Reading a nanobody interface, mutation by mutation

The target is a DUF3253 domain-containing protein from Pseudomonadota.

Target sequence: MSSPIQDIILSQLAALPEGKSIDPMNVAKAMQPERWQQILGHVRTNAIELARDGKVVILRHNKPVNPEKFRGVYRIRLRMEGDPTSFEETAGEDQIGGDED

Starting nanobody, numbered sequentially along the chain: DVQLVESGGGLVQPGGSLRLSCAASGFTVLPFVEGWFRQAPGKEREFIGAIIVGTGRTYYAISERGRFTISRDNSKNTLYLQMNSLRPEDTAVYYCAANEGYVPHVDSRGSYDYWGQGTLVTVSS

Structure prediction before any mutation:
């Protein structure tokens, strides 16, 4: 049985032109409009699982980031040809502006 | 308090159809998921299908695909199970269930906090 959140992530992405990203807030709101804030953590976990499976990339500031070591505001996009297949194990690549959400 | 009340069970001939209803009340916000389960005599309660209330997306046990349809009337806060092409093996007590918050596994009994009393469906000549 596929994850309900992963199904919605992929469905929202499929409704967009190639290369466009989605906001995880809109995924959460689709799943449960009245409790969407409580779902945001689950959206993050499921987006990471999809990234591990090679189906999506996590974007910060329009750039793919390491799905295992990112923090803060992010977007989700279908994986495309030319996206990174691996990431350096350094904190500097995950420190976009050094700020916290 | 939350209540789920099934209705529509009864005796039906093989090949027949039946629509079950589950009226929900007492939720302060709409639940995340509602599901249908059944329990035949001597068997464990088994998953039939579920609907994600916010999106309307449905999930079905593979064995029941094509014969059963889940729908929801949001204005009546009522969940339905349409059963077609019924067989004697469909004889069971049918339960509706709900969970207020997100669950990763909609096909697991343990994901659901609220259950109805059940309605008996008997498929027999």
């Amino acid at each position: 049985m596929s994850s309900p959140i992963q199904d919605i992530i992929l469905s929202q992405l499929a409704a967009l032109p190639e290369g466009k990203s989605i906001d995880p807030m809109n995924v959460a709101k689709a799943m449960q409009p009245e409790r969407w804030q409580q779902i945001l953590g689950h959206v993050r976990t499921n987006a990471i699982e999809l990234a591990r499976d090679g189906k999506v990339v996590i974007l910060r500031h329009n750039k793919p980031v390491n799905p295992e070591k990112f923090r803060g505001v992010y977007r989700i996009r279908l994986r495309m040809e030319g996206d990174p297949t691996s990431f350096e194990e350094t904190a500097g690549e995950d420190q976009i502006g050094g700020d916290e959400d | 308090d939350v209540q789920l009340v099934e209705s529509g069970g009864g005796l039906v001939q093989p090949g027949g159809s039946l629509r079950l209803s589950c009226a929900a009340s007492g939720f302060t916000v709409l639940p995340f998921v509602e599901g249908w389960f059944r329990q035949a005599p001597g068997k464990e309660r088994e998953f039939i299908g579920a609907i994600i209330v916010g999106t309307g997306r449905t999930y079905y046990a593979i064995s029941e695909r094509g014969r059963f349809t889940i729908s929801r009337d949001n204005s009546k806060n009522t969940l339905y199970l349409q059963m077609n092409s019924l067989r004697p093996e469909d004889t069971a007590v049918y339960y509706c269930a709900a969970n207020e918050g997100y669950v990763p596994h909609v096909d697991s009994r343990g994901s659901y906090d609220y259950w109805g009393q059940g309605t008996l469906v008997t498929v027999s000549s």

Every structure and binding outcome here comes from computation, not experiment.

What does P31D do? In the nanobody's CDR1 loop, P31 only grazes the target's Q32.

Prediction: The candidate is less likely to bind, by the model, so the starting design remains the current lead. No reliable pose emerges. Aspartate may cost the loop some rigidity, or put an unwelcome negative charge near the target's E34.

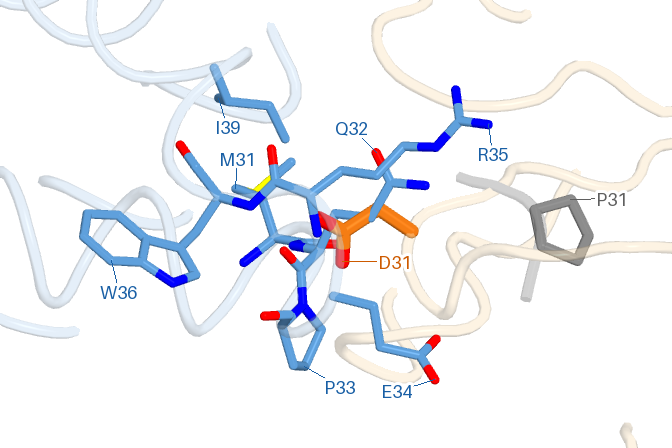
P31D overlaid on the starting pose, with the old side chain gray, the new one orange, and target residues including Q32 and E34 blue. Only one of the repeated predictions is pictured each time, with dashes for its possible hydrogen bonds; some don't hold up in repeat predictions, and the text doesn't count them.

How does T55V fare? T55, in CDR2, rests against the target's helical residues I8 and A30.

Prediction: This candidate is predicted to bind far better and becomes the current lead. V55 keeps both contacts and adds the target's M31. Valine has nearly the shape of threonine, with a methyl in place of the hydroxyl, which probably suits this nonpolar patch.

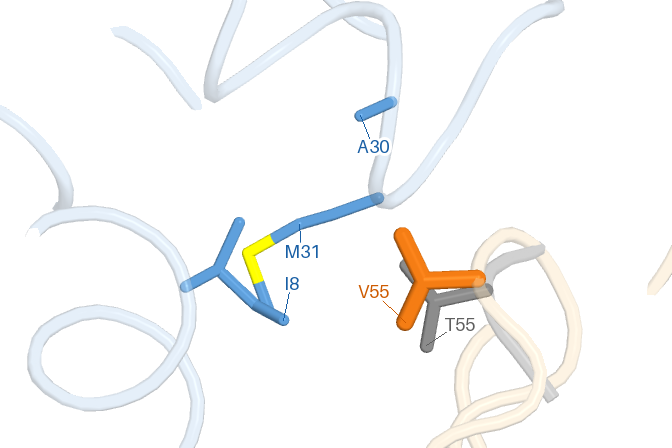
T55V beside target residues I8, A30 and M31.

What about F32Y? It adds a hydroxyl to a CDR1 ring that lies against the target's M31.

Prediction: Binding is far less likely, by the model, and the lead keeps F32. The candidate cannot be placed with confidence. Perhaps the loop, in its present form, cannot accommodate the extra hydroxyl.

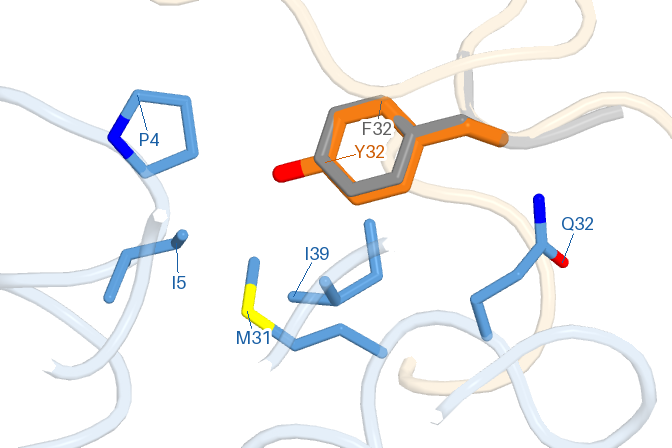
F32Y overlaid on the lead's pose, near target residues M31, Q32 and I39.

What follows from G54L? G54, in CDR2, brushes the target's A30, M31 and P33.

Prediction: The leucine version is predicted to bind far worse and is dropped. It has no dependable pose, but a bulky, branched side chain plausibly crowds a spot where the loop runs close to the target.

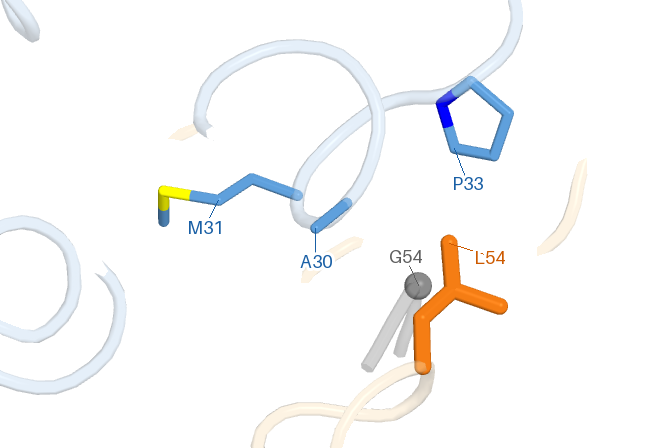
G54L with target residues A30, M31 and P33.

How do F32K/Y102N work together? The nanobody's F32 meets the target's M31, while Y102, in CDR3, sits against the target's I5, I39 and H42.

Prediction: By the model, this pair is far less likely to bind, and the lead stands. No clear binding arrangement appears. Trading two aromatic rings for charged and polar groups probably strips away nonpolar packing, though the blame cannot be divided between them.

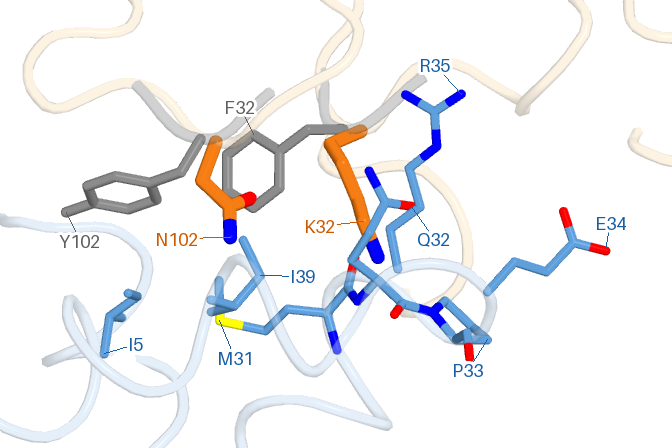
F32K/Y102N overlaid on the lead's pose, near target residues I5, M31 and I39.

And F32I/Y102F? Here the same two positions, one facing the target's M31 and the other its I5, I39 and H42, both receive nonpolar side chains.

Prediction: The candidate is predicted to bind worse and is set aside. I32 touches the target's Q32 and I39, while F102 touches its I5, M31 and H42. The nanobody's L30 gains a backbone hydrogen bond to target Q32, but its E100 loses one, and its V55 leaves target M31. Being hydrophobic seems insufficient when the shapes rearrange neighboring contacts.

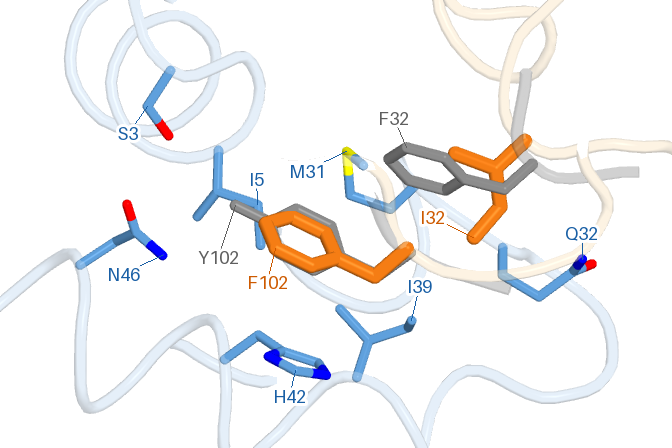
F32I/Y102F among target residues I5, M31, Q32, I39 and H42.

What happens with Y59L? Y59, in CDR2, lies against the target's M1 and D7 and hydrogen-bonds to D7.

Prediction: Leucine makes binding far less likely, by the model, so tyrosine stays. The pose is uncertain, but leucine offers neither a flat ring nor a hydroxyl for D7, and either loss could matter.

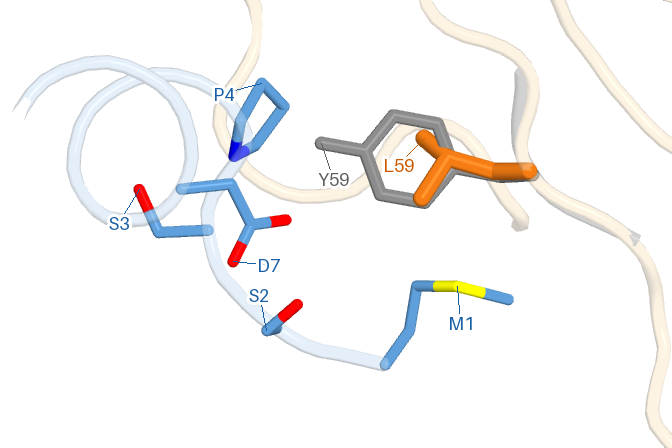
Y59L overlaid on the lead's pose, near target residues M1, P4 and D7.

Does V29S change things? V29, in CDR1, leans on the target's loop residues E34 and R35.

Prediction: It is predicted to bind far worse, with no trustworthy pose, and is not kept. Even charged side chains have nonpolar stems, and valine may cover those of E34 and R35 better than a small, polar serine can.

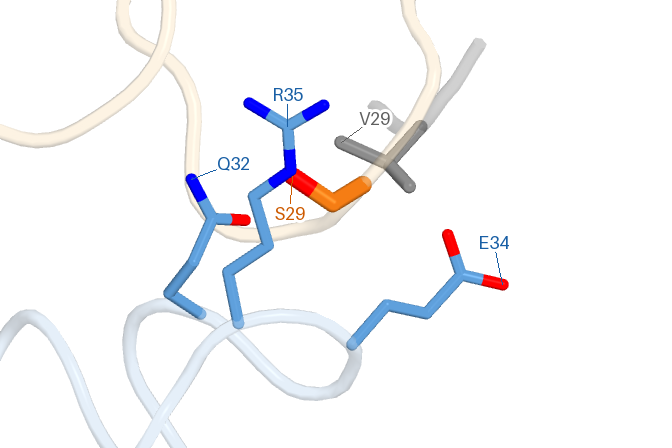
V29S overlaid on the lead's pose, near target residues Q32, E34 and R35.

What comes of L30P/F32Y? In CDR1, L30 lightly touches the target's Q32 and E34, and F32 rests on its M31.

Prediction: The pair is more likely to bind, by the model, and becomes the current lead. P30 makes the same light contacts, while Y32 reaches the target's M31, Q32 and I39. F32Y alone does much harm in the same background, so proline makes the difference for tyrosine. It may restrict the backbone to a shape that positions the ring well.

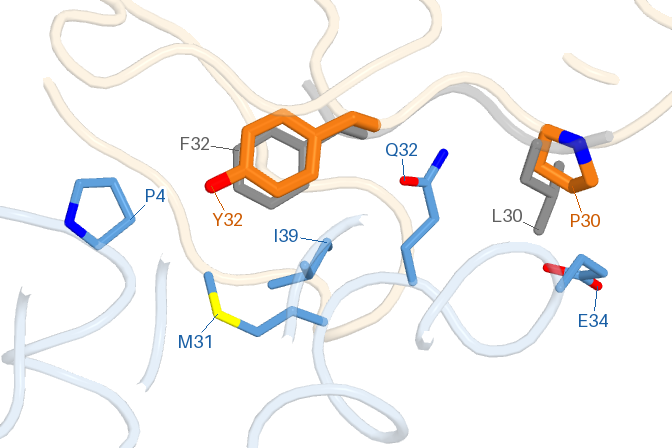
L30P/F32Y with target residues M31, Q32, E34 and I39.

Where does V29Y/Y59M land? The nanobody's V29 contacts the target's E34 and R35. Its Y59 covers the target's M1, P4 and D7, with a hydrogen bond to D7.

Prediction: This combination is predicted to bind far worse, leaving the lead unchanged. It finds no convincing pose. Methionine cannot replace the hydroxyl's bond to D7, and tyrosine may be too large at position 29, but the two effects are not separated.

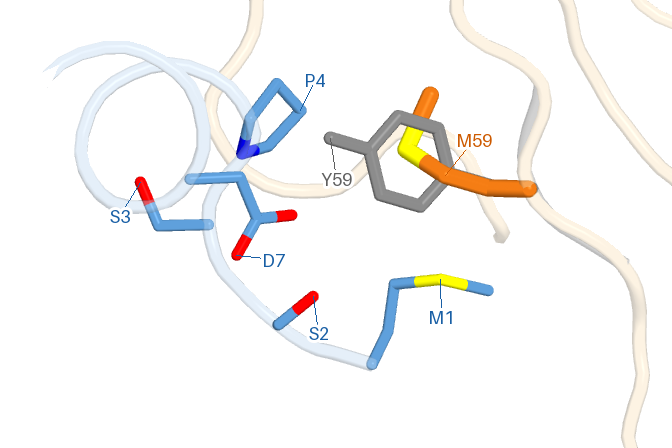
Y59M overlaid on the lead's pose, near target residues M1, P4 and D7.

What does P30R bring? The nanobody's P30 only skims the target's Q32 and E34.

Prediction: With arginine the nanobody is far less likely to bind, by the model, so proline stays. R30 makes a backbone hydrogen bond to target Q32, while the nanobody's Y32 loses contact with that residue. This fits the idea that position 30 matters mainly through loop shape.

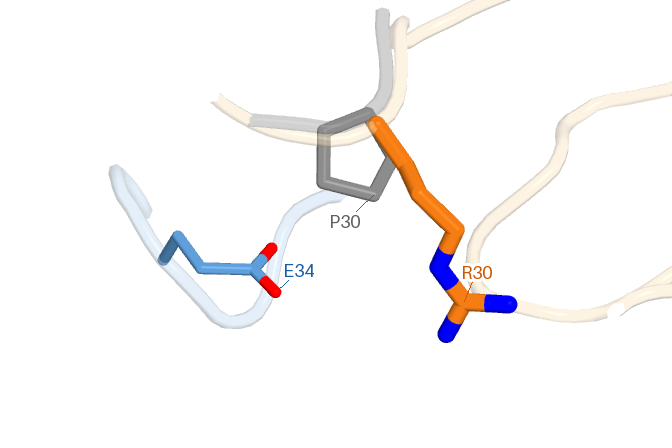
P30R beside target residue E34.

How about G54S? The CDR2 glycine still makes only glancing contact with the target's A30, M31 and P33.

Prediction: The serine version is predicted to bind better and takes over as the current lead. S54 hydrogen-bonds to the backbone of target A30 and M31. The nanobody's P30 gains a backbone hydrogen bond to target Q32 and packing against E34, although its Y32 loses target I39. Serine is probably small enough to fit where leucine does not, while giving the target's backbone a polar partner.

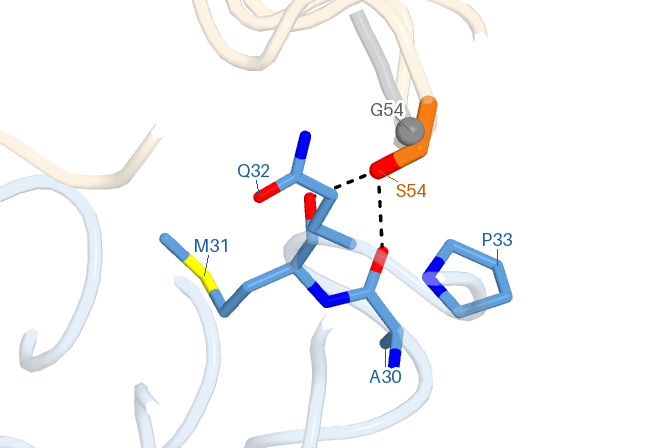
G54S with target residues A30, M31, Q32 and P33.

What does Y32F do in this setting? The nanobody's Y32 lies against the target's M31 and Q32.

Prediction: By the model, the return to phenylalanine makes binding less likely, and Y32 is retained. F32 holds only M31, and the nanobody's P30 loses its bond to target Q32 and its packing on E34. New contacts from V29 to target R35 and from Y102 to target S3, the latter a hydrogen bond, apparently do not compensate. P30 and Y32 seem to support each other.

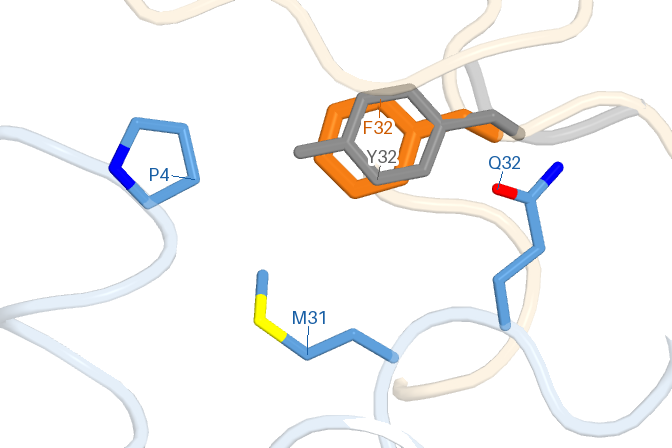
Y32F beside target residues P4, M31 and Q32.

How does Y59W compare? It puts a larger ring where the nanobody's Y59 covers the target's M1, P4 and D7 and hydrogen-bonds to D7.

Prediction: This candidate is predicted to bind far worse and is discarded. W59 touches the same three residues but lacks the hydrogen bond. Packing is also lost between the nanobody's R57 and target D7, and between its P30 and target E34. The site appears to need tyrosine's hydroxyl and fit, beyond an aromatic surface.

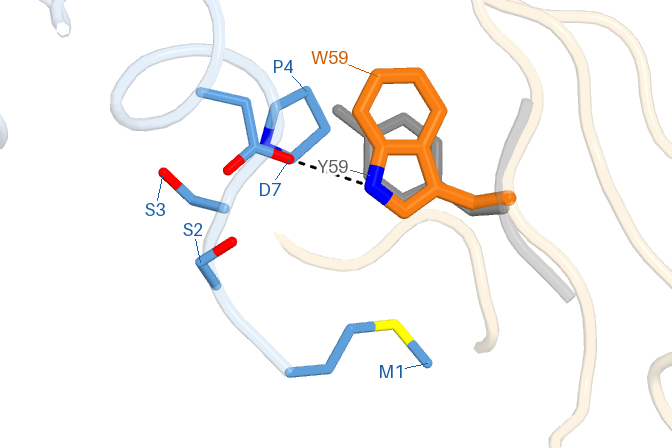
Y59W with target residues M1, P4 and D7.

What is the effect of V55M/Y59G? In CDR2, V55 sits on the target's I8 and A30, and Y59 on its M1, P4 and D7.

Prediction: Binding becomes far less likely, by the model, and the lead holds. No settled pose is found. Glycine removes both the ring and its bond to D7, which could be enough given the other changes at position 59. Methionine's own effect remains unknown.

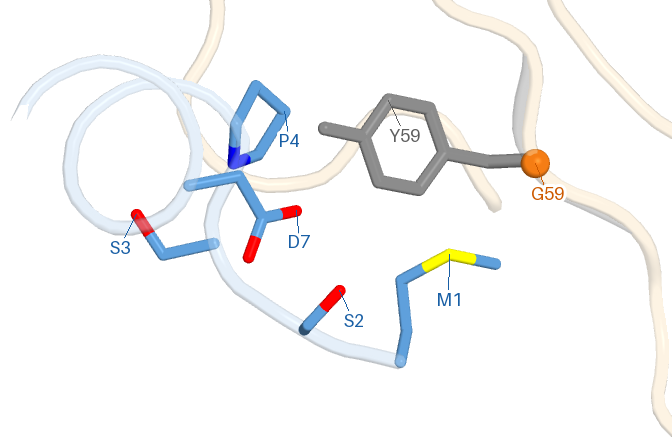
Y59G overlaid on the lead's pose, near target residues M1, P4 and D7.

What about Y32F/R109E? The nanobody's Y32 touches the target's M31 and Q32, whereas R109, in CDR3, has no consistent contact with the target.

Prediction: The pair is predicted to bind far worse and is not carried forward. F32 keeps both contacts and E109 gains no steady partner, but the nanobody's P30 again loses its hold on target Q32 and E34. The drop exceeds that of Y32F alone, suggesting a cost from the charge reversal that the contacts do not explain.

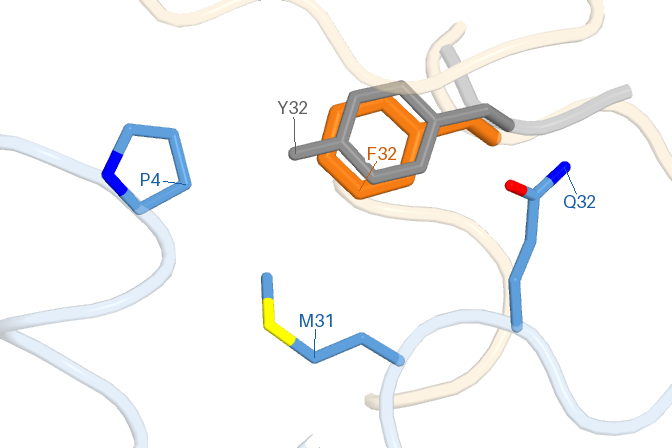
Y32F near target residues P4, M31 and Q32.

How does I52L/S54F turn out? In CDR2, I52 rests on the target's P4, and S54 hydrogen-bonds to the backbone of its A30 and M31.

Prediction: The candidate is far less likely to bind, by the model, and the lead is unchanged. Its placement is unreliable. Phenylalanine cannot make serine's side-chain bonds and may crowd position 54, though I52L could also contribute.

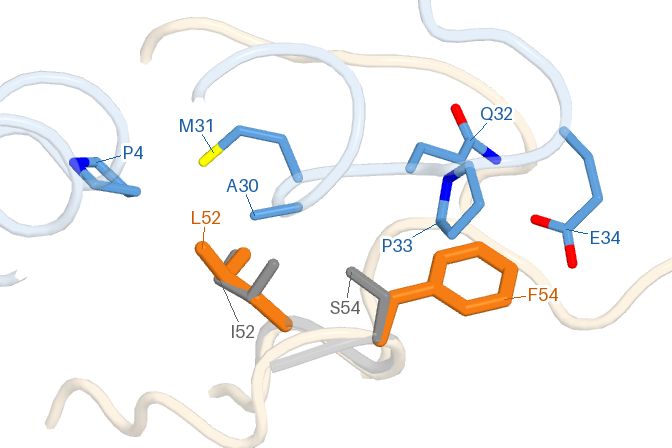
I52L/S54F overlaid on the lead's pose, near target residues P4, A30, M31 and P33.

The best design in this series carries L30P/F32Y/G54S/T55V. It has a confidently modelled interface and is predicted to bind far better than the start.

Final sequence: DVQLVESGGGLVQPGGSLRLSCAASGFTVPPYVEGWFRQAPGKEREFIGAIIVSVGRTYYAISERGRFTISRDNSKNTLYLQMNSLRPEDTAVYYCAANEGYVPHVDSRGSYDYWGQGTLVTVSS

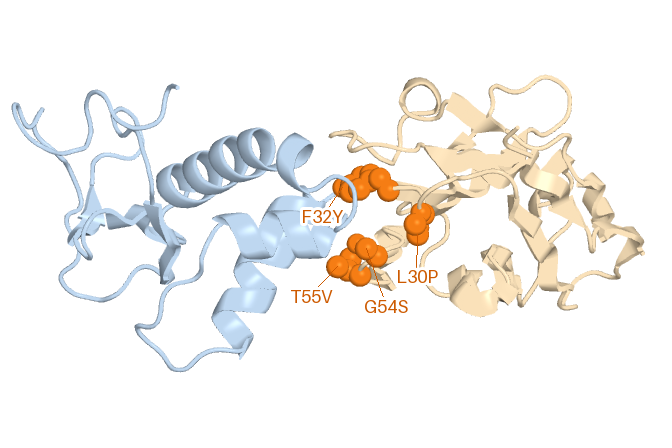
The whole final complex, with the target pale blue, the nanobody pale orange, and side chains that differ from the start as orange spheres.

So what does this target want from a binder? In CDR2, the predictions favor a compact nonpolar valine at 55 against the target's I8 and A30, a small hydrogen-bonding serine at 54, and tyrosine at 59 to cover target M1 and P4 while bonding to D7. In CDR1, they favor valine at 29 against target E34, and P30 together with Y32 along target M31, Q32 and E34.

Other nanobody residues complete the modelled interface, though none is varied alone. R57 forms a salt bridge with target D7, I52 meets P4, E100 makes a backbone hydrogen bond to Q32, and the Y102 ring lies against I5, I39 and H42. The nanobody's F47, V106 and D107 surround the target's M1.

The predictions argue against bulk at 54, any tested replacement for Y59, serine at 29, arginine at 30, aspartate at 31, and removing the rings at 32 and 102 together. Reversing the charge at 109 also looks costly. At 32, the favored ring depends on its neighbor: phenylalanine alongside L30, and tyrosine alongside P30.